Client: The target is an iron-sulfur cluster biosynthesis family protein from Clostridium.

Target sequence: MNINIDEKAKEALIKLGANSQDEYVRIKATLSCGVSYYELFTDFKREDDKVFNIDGIKFVLDEYSEKACDNTTIFYDRDKYINGFYIKENK

Starting minibinder: MSEEEKIVLPLFKEILEEIKQPDYKEYVDEFMKVVKFYYSIAPEENKEDLFILHQALQAIADEDISEEEVEAHRKVFIVILKELIVELENQ

The two are predicted to dock like this:
């Protein structure tokens, strides 16, 4: 899985982890009418999760989310996005 | 139904009518404000749908997205908003 983390997103993820007792950041991709939407939050590892360490941040993703996040970048904009995080496909 | 939901329900119905019109993009920022407002006060069971509604609007507003992708997001928005309106009417 190739995922990049924008500098603002990296700073926000470090702060998110510092304020949480959960060990991982979950990236949850939800499929709606053929379109994927992404949410990031702290969570614990579940039995079938894939685990990745990227830029020192530990992620957990289910199989679908892993495939959906390949070749993407995590961004952060607290003013525009609910919970701040969003994901875009790399060109 | 809460007092805030009594305010939001008519707004969601107006948004549903406008998103179906050819000029709907002129109002996407206003739609985002209403969705984000209800997200802040909504019960937990509605937050995932509201998160997706807001993300669909953000994608529609993105200058780099194709018209085919815009239409896909618009379709997601309509389907989820219809379901949410029905849920609110039944409270």
């Amino acid at each position: 899985m190739n995922i990049n983390i924008d500098e603002k997103a990296k700073e926000a993820l470090i702060k998110l982890g510092a304020n949480s007792q959960d060990e991982y950041v979950r990236i949850k991709a939800t499929l709606s009418c053929g379109v994927s939407y992404y949410e990031l939050f702290t969570d614990f590892k579940r039995e079938d999760d894939k685990v990745f360490n990227i830029d020192g941040i530990k992620f957990v993703l289910d199989e679908y989310s892993e495939k959906a996040c390949d070749n993407t970048t995590i961004f952060y904009d607290r003013d525009k996005y609910i919970n701040g995080f969003y994901i875009k496909e790399n060109k | 139904m809460s007092e805030e939901e009594k305010i939001v329900l008519p707004l969601f119905k107006e948004i549903l009518e406008e998103i179906k019109q050819p000029d709907y993009k002129e109002y996407v920022d206003e739609f985002m404000k209403v969705v984000k407002f209800y997200y802040s006060i909504a019960p937990e069971e509605n937050k995932e749908d509201l998160f997706i509604l807001h993300q669909a609007l953000q994608a529609i507003a993105d200058e780099d997205i194709s018209e085919e992708e815009v239409e896909a997001h618009r379709k997601v928005f309509i389907v989820i908003l219809k379901e949410l309106i029905v849920e609110l009417e039944n409270q």

Consultant: Every structure and outcome here comes from computation, with nothing measured in an assay.

Client: What do the binder mutations E48Y and A56I do?

Consultant: Predicted binding is much weaker. In the parent, the best design so far, Glu48 forms a salt bridge with target Lys28 and a hydrogen bond with Thr30, while Ala56 rests against target Tyr37. The mutant cannot be placed reliably. Isoleucine may crowd Tyr37, though tyrosine at 48 could also contribute.

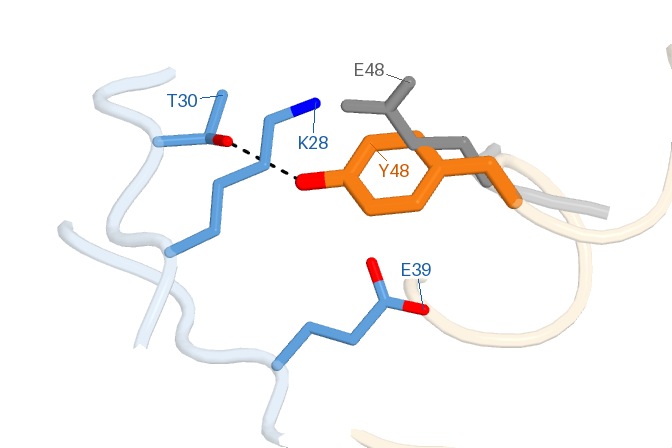
E48Y near target Lys28, Thr30 and Glu39, with the old side chain gray, the new one orange and target residues blue. Each close-up shows one of several predicted models, with close polar atoms joined by dashes; the text follows the consensus of the predictions, so the two can differ.

Client: What about Y39M with I80A?

Consultant: That pair comes out far behind in the prediction. Binder Tyr39, on helix 2, lies against target Ile82 and hydrogen-bonds to Asn83, whereas binder Ile80 only grazes target Ser32. No convincing complex emerges, plausibly because methionine lacks tyrosine's ring and hydroxyl.

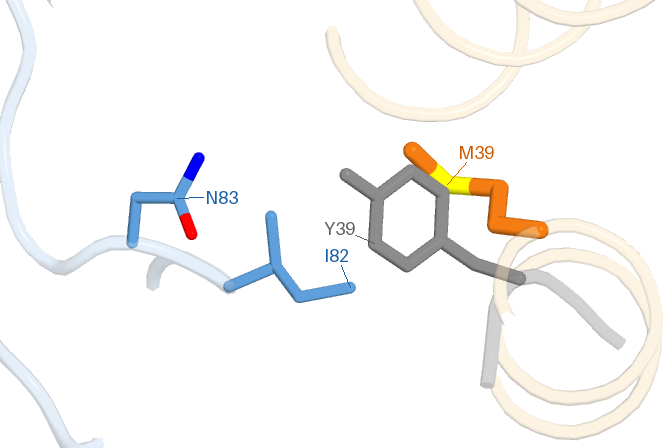
Y39M beside target Ile82 and Asn83.

Client: And K36N with H54Y?

Consultant: This step is computed to be strongly unfavorable. Binder His54 sits against target Ile82, and binder Lys36 just brushes Asp79 and Ile82. A longer aromatic side chain may not fit at 54, but the mutant's placement is too uncertain to tell.

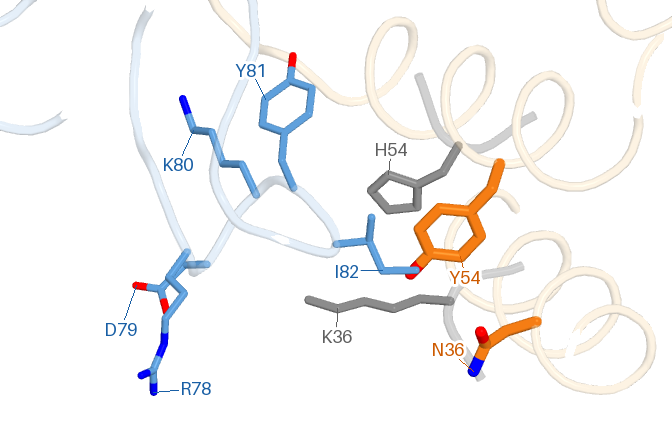
H54Y and K36N along the target stretch from Arg78 to Ile82.

Client: How do F51I and A72F fare?

Consultant: The design is predicted to bind far worse, with no dependable arrangement on the target. Phe51, on binder helix 3, covers target Tyr38, Glu39 and Ile82; Ala72, on helix 4, hardly reaches target Val35. Either removing one ring or adding the other could spoil the fit.

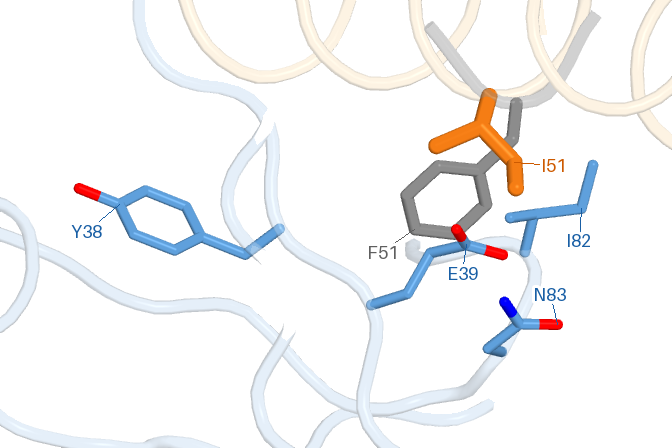
F51I among target Tyr38, Glu39, Ile82 and Asn83.

Client: What happens with H54W and A56W?

Consultant: Predicted binding is far weaker. The parent's His54 meets target Ile82 and its Ala56 meets Tyr37, while the mutant finds no clear docking position. Two tryptophans probably add more bulk than this face of helix 3 can hold.

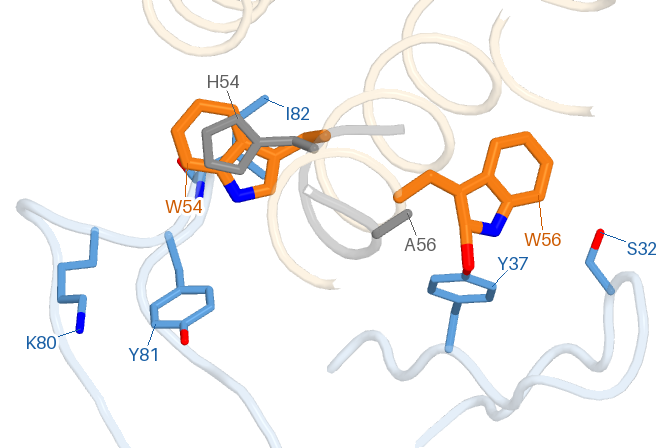
H54W and A56W with target Tyr37, Tyr81 and Ile82.

Client: And E63P with V79S?

Consultant: The prediction is essentially level, so the parent stays. Binder loop position 63 has no lasting target contact either way. Serine at 79 loosens valine's contact with target Cys33, suggesting that this contact matters little.

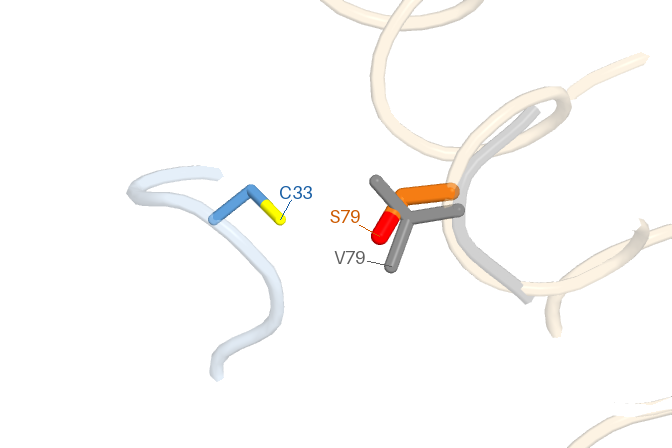
V79S next to target Cys33.

Client: What do F51K and D64Q give?

Consultant: They are computed to be very unfavorable, leaving no trustworthy model of the complex. Lysine replaces the binder ring lying across target Tyr38, Glu39 and Ile82 with a flexible, charged chain. That seems the likelier cause, since binder Asp64 only skims target Lys91, but the effects are not separated.

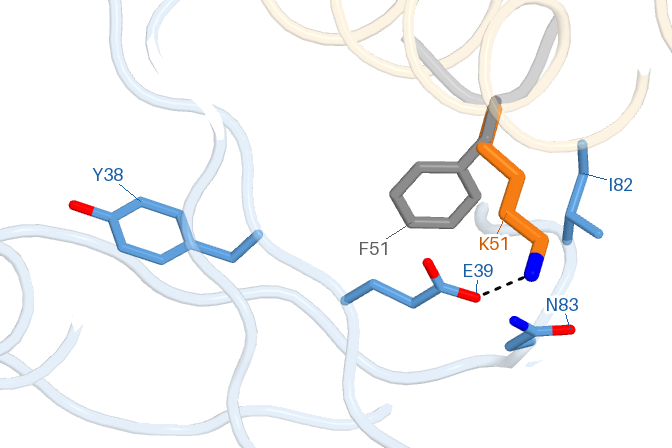
F51K facing target Tyr38, Glu39, Ile82 and Asn83.

Client: How about E48S and V76S?

Consultant: This pair comes out ahead in the prediction and becomes the parent. Binder Val76 rests on target Ser32, Val35 and Tyr37; serine instead hydrogen-bonds to Ser32's backbone and side chain and to Tyr37. A small hydroxyl seems well matched to these polar neighbors. Ser48 gives up the links to target Lys28 and Thr30.

Elsewhere, binder Gln55 gains a hydrogen bond to the target's Tyr38 backbone, and binder Ala72 and His73 settle against Val35. Packing fades between binder Phe51 and target Tyr38, and between binder Val79 and target Cys33. Neither mutation can take sole credit.

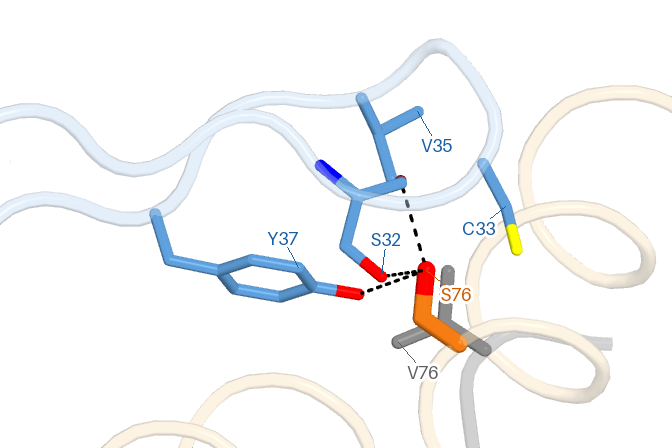
V76S amid target Ser32, Cys33, Val35 and Tyr37.

Client: From that parent, what do H54N and S76E do?

Consultant: Predicted binding becomes much weaker, and the binder's position is unresolved. Glutamate may be too long for serine's niche between target Ser32 and Tyr37, while asparagine at 54 offers target Ile82 less surface than histidine does.

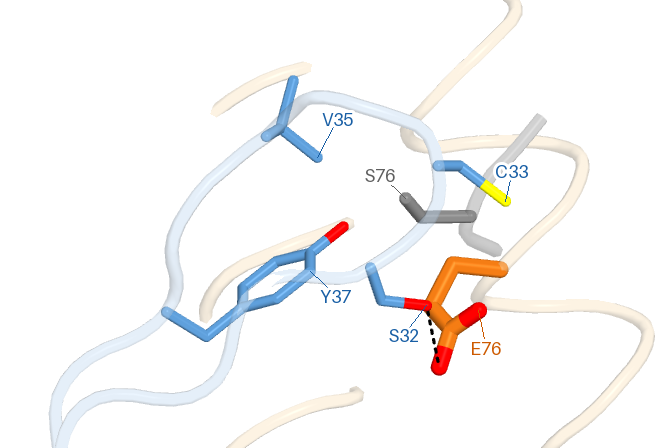
S76E near target Ser32, Cys33, Val35 and Tyr37.

Client: And I52Y with S76N?

Consultant: They fall far behind in the prediction. Binder Ile52 nestles against target Thr30 and Tyr37; tyrosine keeps the Tyr37 contact and hydrogen-bonds to Thr30 and Glu39. Asn76 retains serine's hydrogen-bond partners, although binder Lys75 leaves target Cys33. These contacts do not readily explain so large a drop.

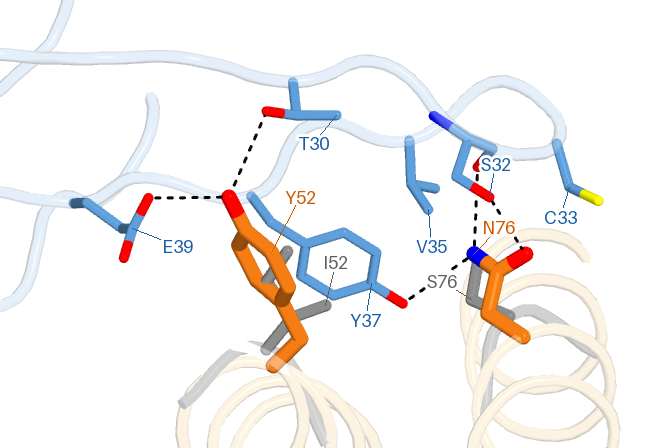
S76N and I52Y with target Thr30, Ser32, Tyr37 and Glu39.

Client: What comes of S48P and Q58Y?

Consultant: The mutant is predicted to bind worse. Tyrosine at 58 still leans on target Lys80 and Tyr81, but loses glutamine's hydrogen bond to the Lys80 backbone. Proline at 48 drops serine's faint target contacts and might also disturb helix 3.

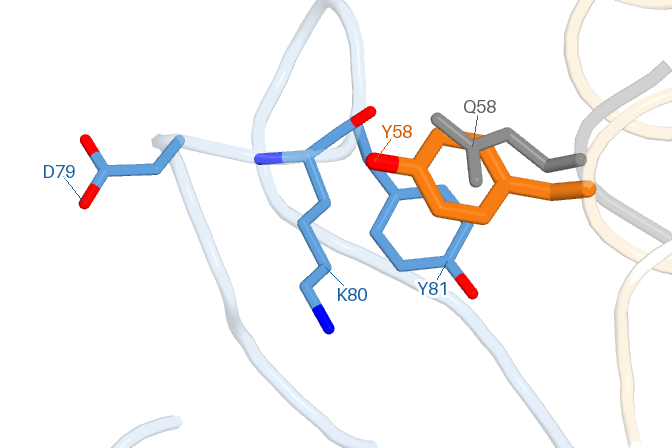
Q58Y beside target Asp79, Lys80 and Tyr81.

Client: What about H54W with V79M?

Consultant: That step is computed to be highly unfavorable. Trp54 touches target Tyr81 as well as Ile82, but binder Tyr39 loses its hydrogen bond to target Asn83. Met79, like valine, stays peripheral. The larger ring may nudge the target loop out of position.

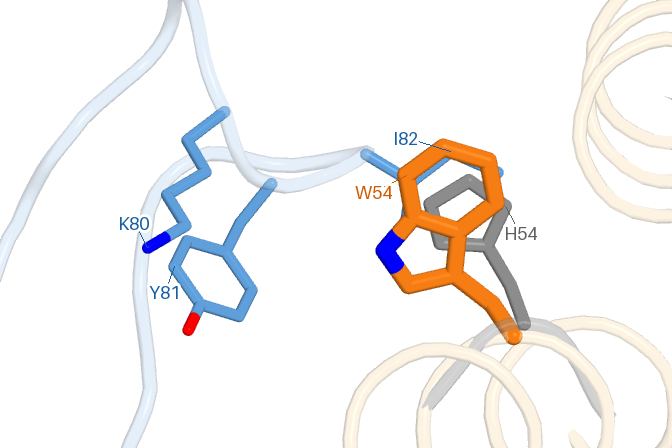
H54W against target Lys80, Tyr81 and Ile82.

Client: And S48K with F51W?

Consultant: Predicted binding is weaker. Lys48 turns serine's glancing contact with target Glu39 into a salt bridge, while Trp51 keeps Glu39 but trades target Ile82 for Asn83. An exposed salt bridge often gains little in water, perhaps too little to offset the altered packing.

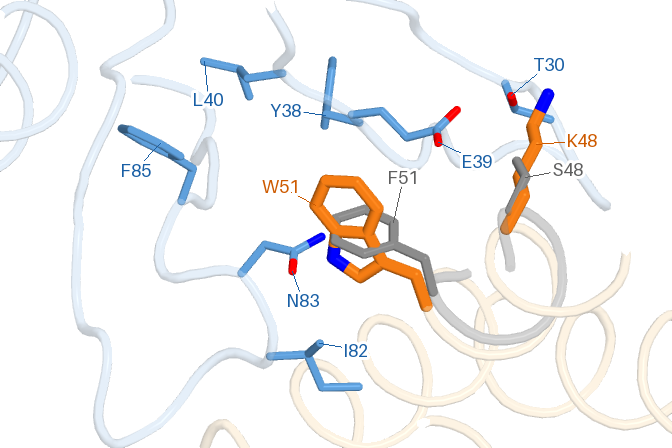
F51W and S48K around target Glu39, Ile82 and Asn83.

Client: How does I52Y do alongside Q58I?

Consultant: It comes out behind in the prediction. Tyr52 again adds hydrogen bonds to target Thr30 and Glu39, but Ile58 cannot make glutamine's bond to the target's Lys80 backbone. Binder Lys36 gains contact with target Ile82, while binder Ala72 leaves Val35 and Ser76 loses its bond to the target's Ser32 backbone. Those losses may outweigh the additions.

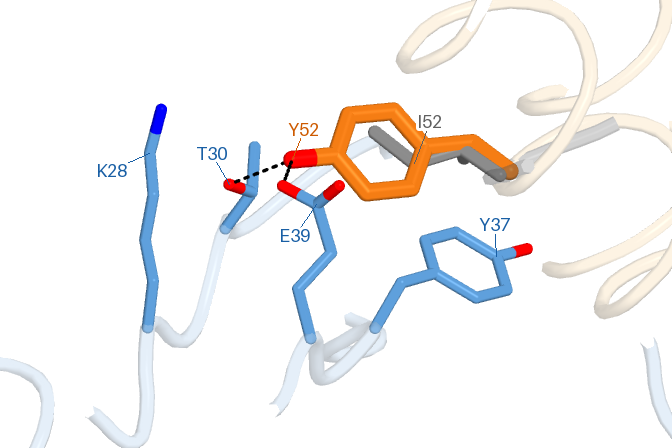
I52Y near target Lys28, Thr30, Tyr37 and Glu39.

Client: What is the effect of A56R and D64R?

Consultant: The design is predicted to bind much worse, and no credible bound structure results. Binder Asp64 has no stable target contact, so suspicion falls on position 56, where a long, charged arginine replaces a methyl group tucked against target Tyr37.

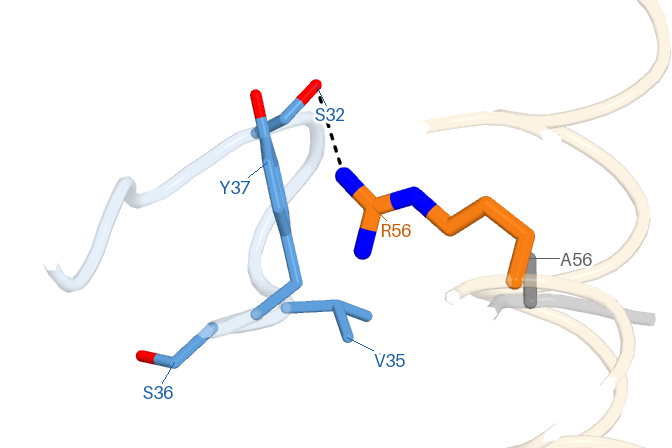
A56R by target Ser32, Val35, Ser36 and Tyr37.

Client: And L50V with Q55M?

Consultant: Predicted binding is much stronger, and both mutations carry forward. Gln55 touches target Tyr37 and hydrogen-bonds to the Tyr38 backbone; methionine gives up that bond and reaches target Tyr37, Tyr81 and Tyr86. Its flexible, sulfur-containing chain plausibly suits these aromatic rings.

Target Ile82 gains contact with binder Lys36 and a backbone hydrogen bond with His54, but loses binder Phe51. The bond from binder Tyr39 to target Asn83 also lapses. Position 50 stays off the interface, though valine could help indirectly.

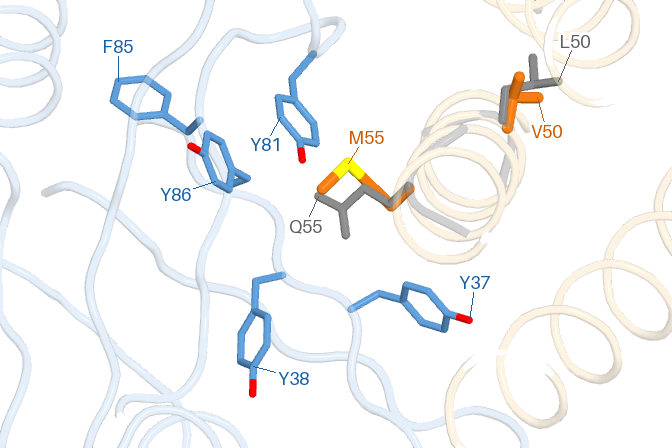
Q55M and L50V with target Tyr37, Tyr38, Tyr81 and Tyr86.

Client: What do Q58D and H73Q do to this parent?

Consultant: They are computed to be strongly unfavorable. The shorter Asp58 keeps target Tyr81 but loses Lys80, including the backbone hydrogen bond. Gln73 preserves histidine's bond to target Tyr37 but loses Val35. The recently gained Ile82 contacts and binder Met55's contact with target Tyr86 also vanish, suggesting a wider loosening.

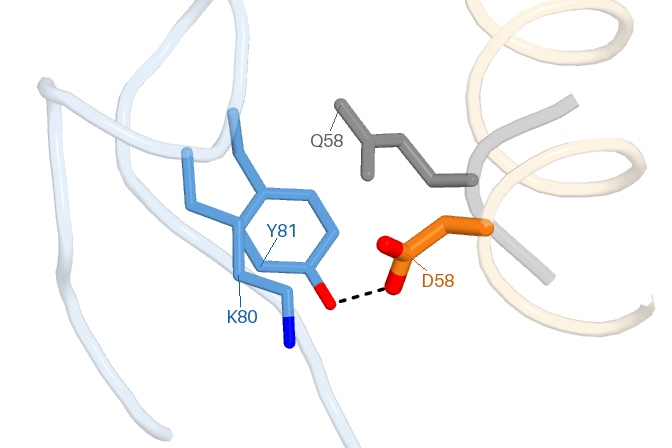
Q58D next to target Lys80 and Tyr81.

Client: How about F51N and K75E?

Consultant: This design is predicted to bind better and becomes the parent. In the previous one, Phe51 lies against target Glu39 and Asn83. Asn51 instead hydrogen-bonds to Glu39, as binder Ser48 now does, and an amide probably suits that carboxylate better than a nonpolar ring.

Glu75 touches target Cys33 just as lysine does, though its reversed charge may contribute. The gain comes despite binder Lys36 leaving target Ile82, His54 losing its bond to that residue's backbone, and Met55 leaving target Tyr81.

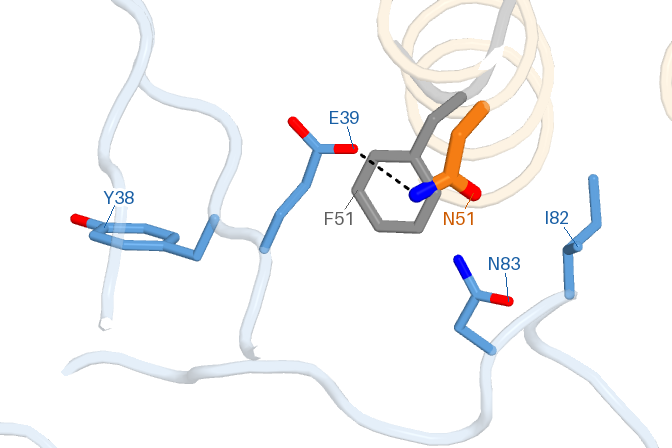
F51N among target Tyr38, Glu39, Ile82 and Asn83.

Client: And Y39I with I52N?

Consultant: The pair lands far behind in the prediction, without a reliable placement. In the parent, Tyr39 contacts target Ile82 and once more hydrogen-bonds to Asn83, which isoleucine's side chain cannot do. Asparagine at 52 removes nonpolar surface facing target Thr30 and Tyr37. Either loss could be responsible.

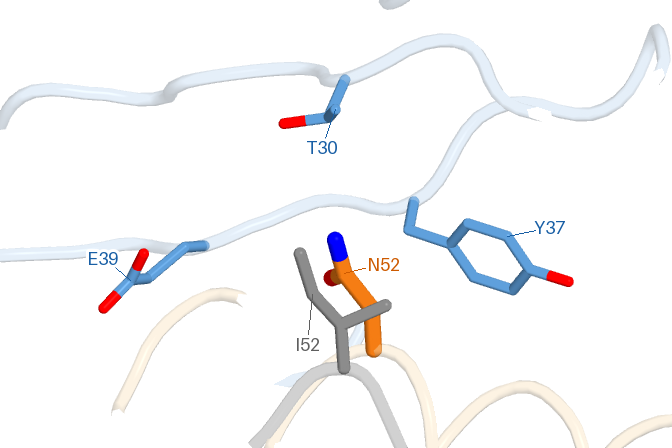
I52N beside target Thr30, Tyr37 and Glu39.

Client: Which design is best overall?

Consultant: The one carrying E48S, L50V, F51N, Q55M, K75E and V76S. It is predicted to bind far better than the start, with a confidently modelled interface.

Final sequence: MSEEEKIVLPLFKEILEEIKQPDYKEYVDEFMKVVKFYYSIAPEENKSDVNILHMALQAIADEDISEEEVEAHRESFIVILKELIVELENQ

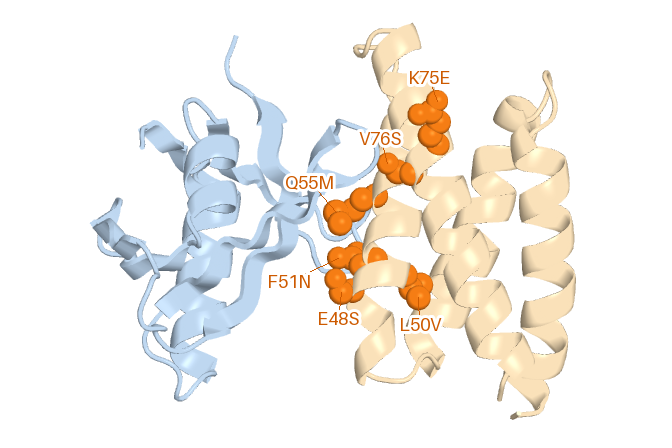
The whole final complex, with the target pale blue, the binder pale orange and side chains that differ from the start as orange spheres.

Client: What does this target want from a binder?

Consultant: The predictions favor close packing around target Tyr37, supplied by nonpolar Ile52, Met55 and a small Ala56, with His73 adding a hydrogen bond. At the target loop from Lys80 to Asn83, they favor keeping binder Tyr39 and His54 against Ile82, and Gln58 within reach of the Lys80 backbone.

Small polar side chains appear to suit the polar patches: binder Ser76 at target Ser32, and binder Ser48 and Asn51 at target Glu39. Binder Asp62 retains a salt bridge with target Lys88, though no step tests it.

The predictions disfavor added bulk at 54, 56 or 76, replacing Tyr39, Ile52 or Gln58, and putting isoleucine, lysine or tryptophan at 51. Because every step pairs two mutations, these preferences at individual positions remain inferences.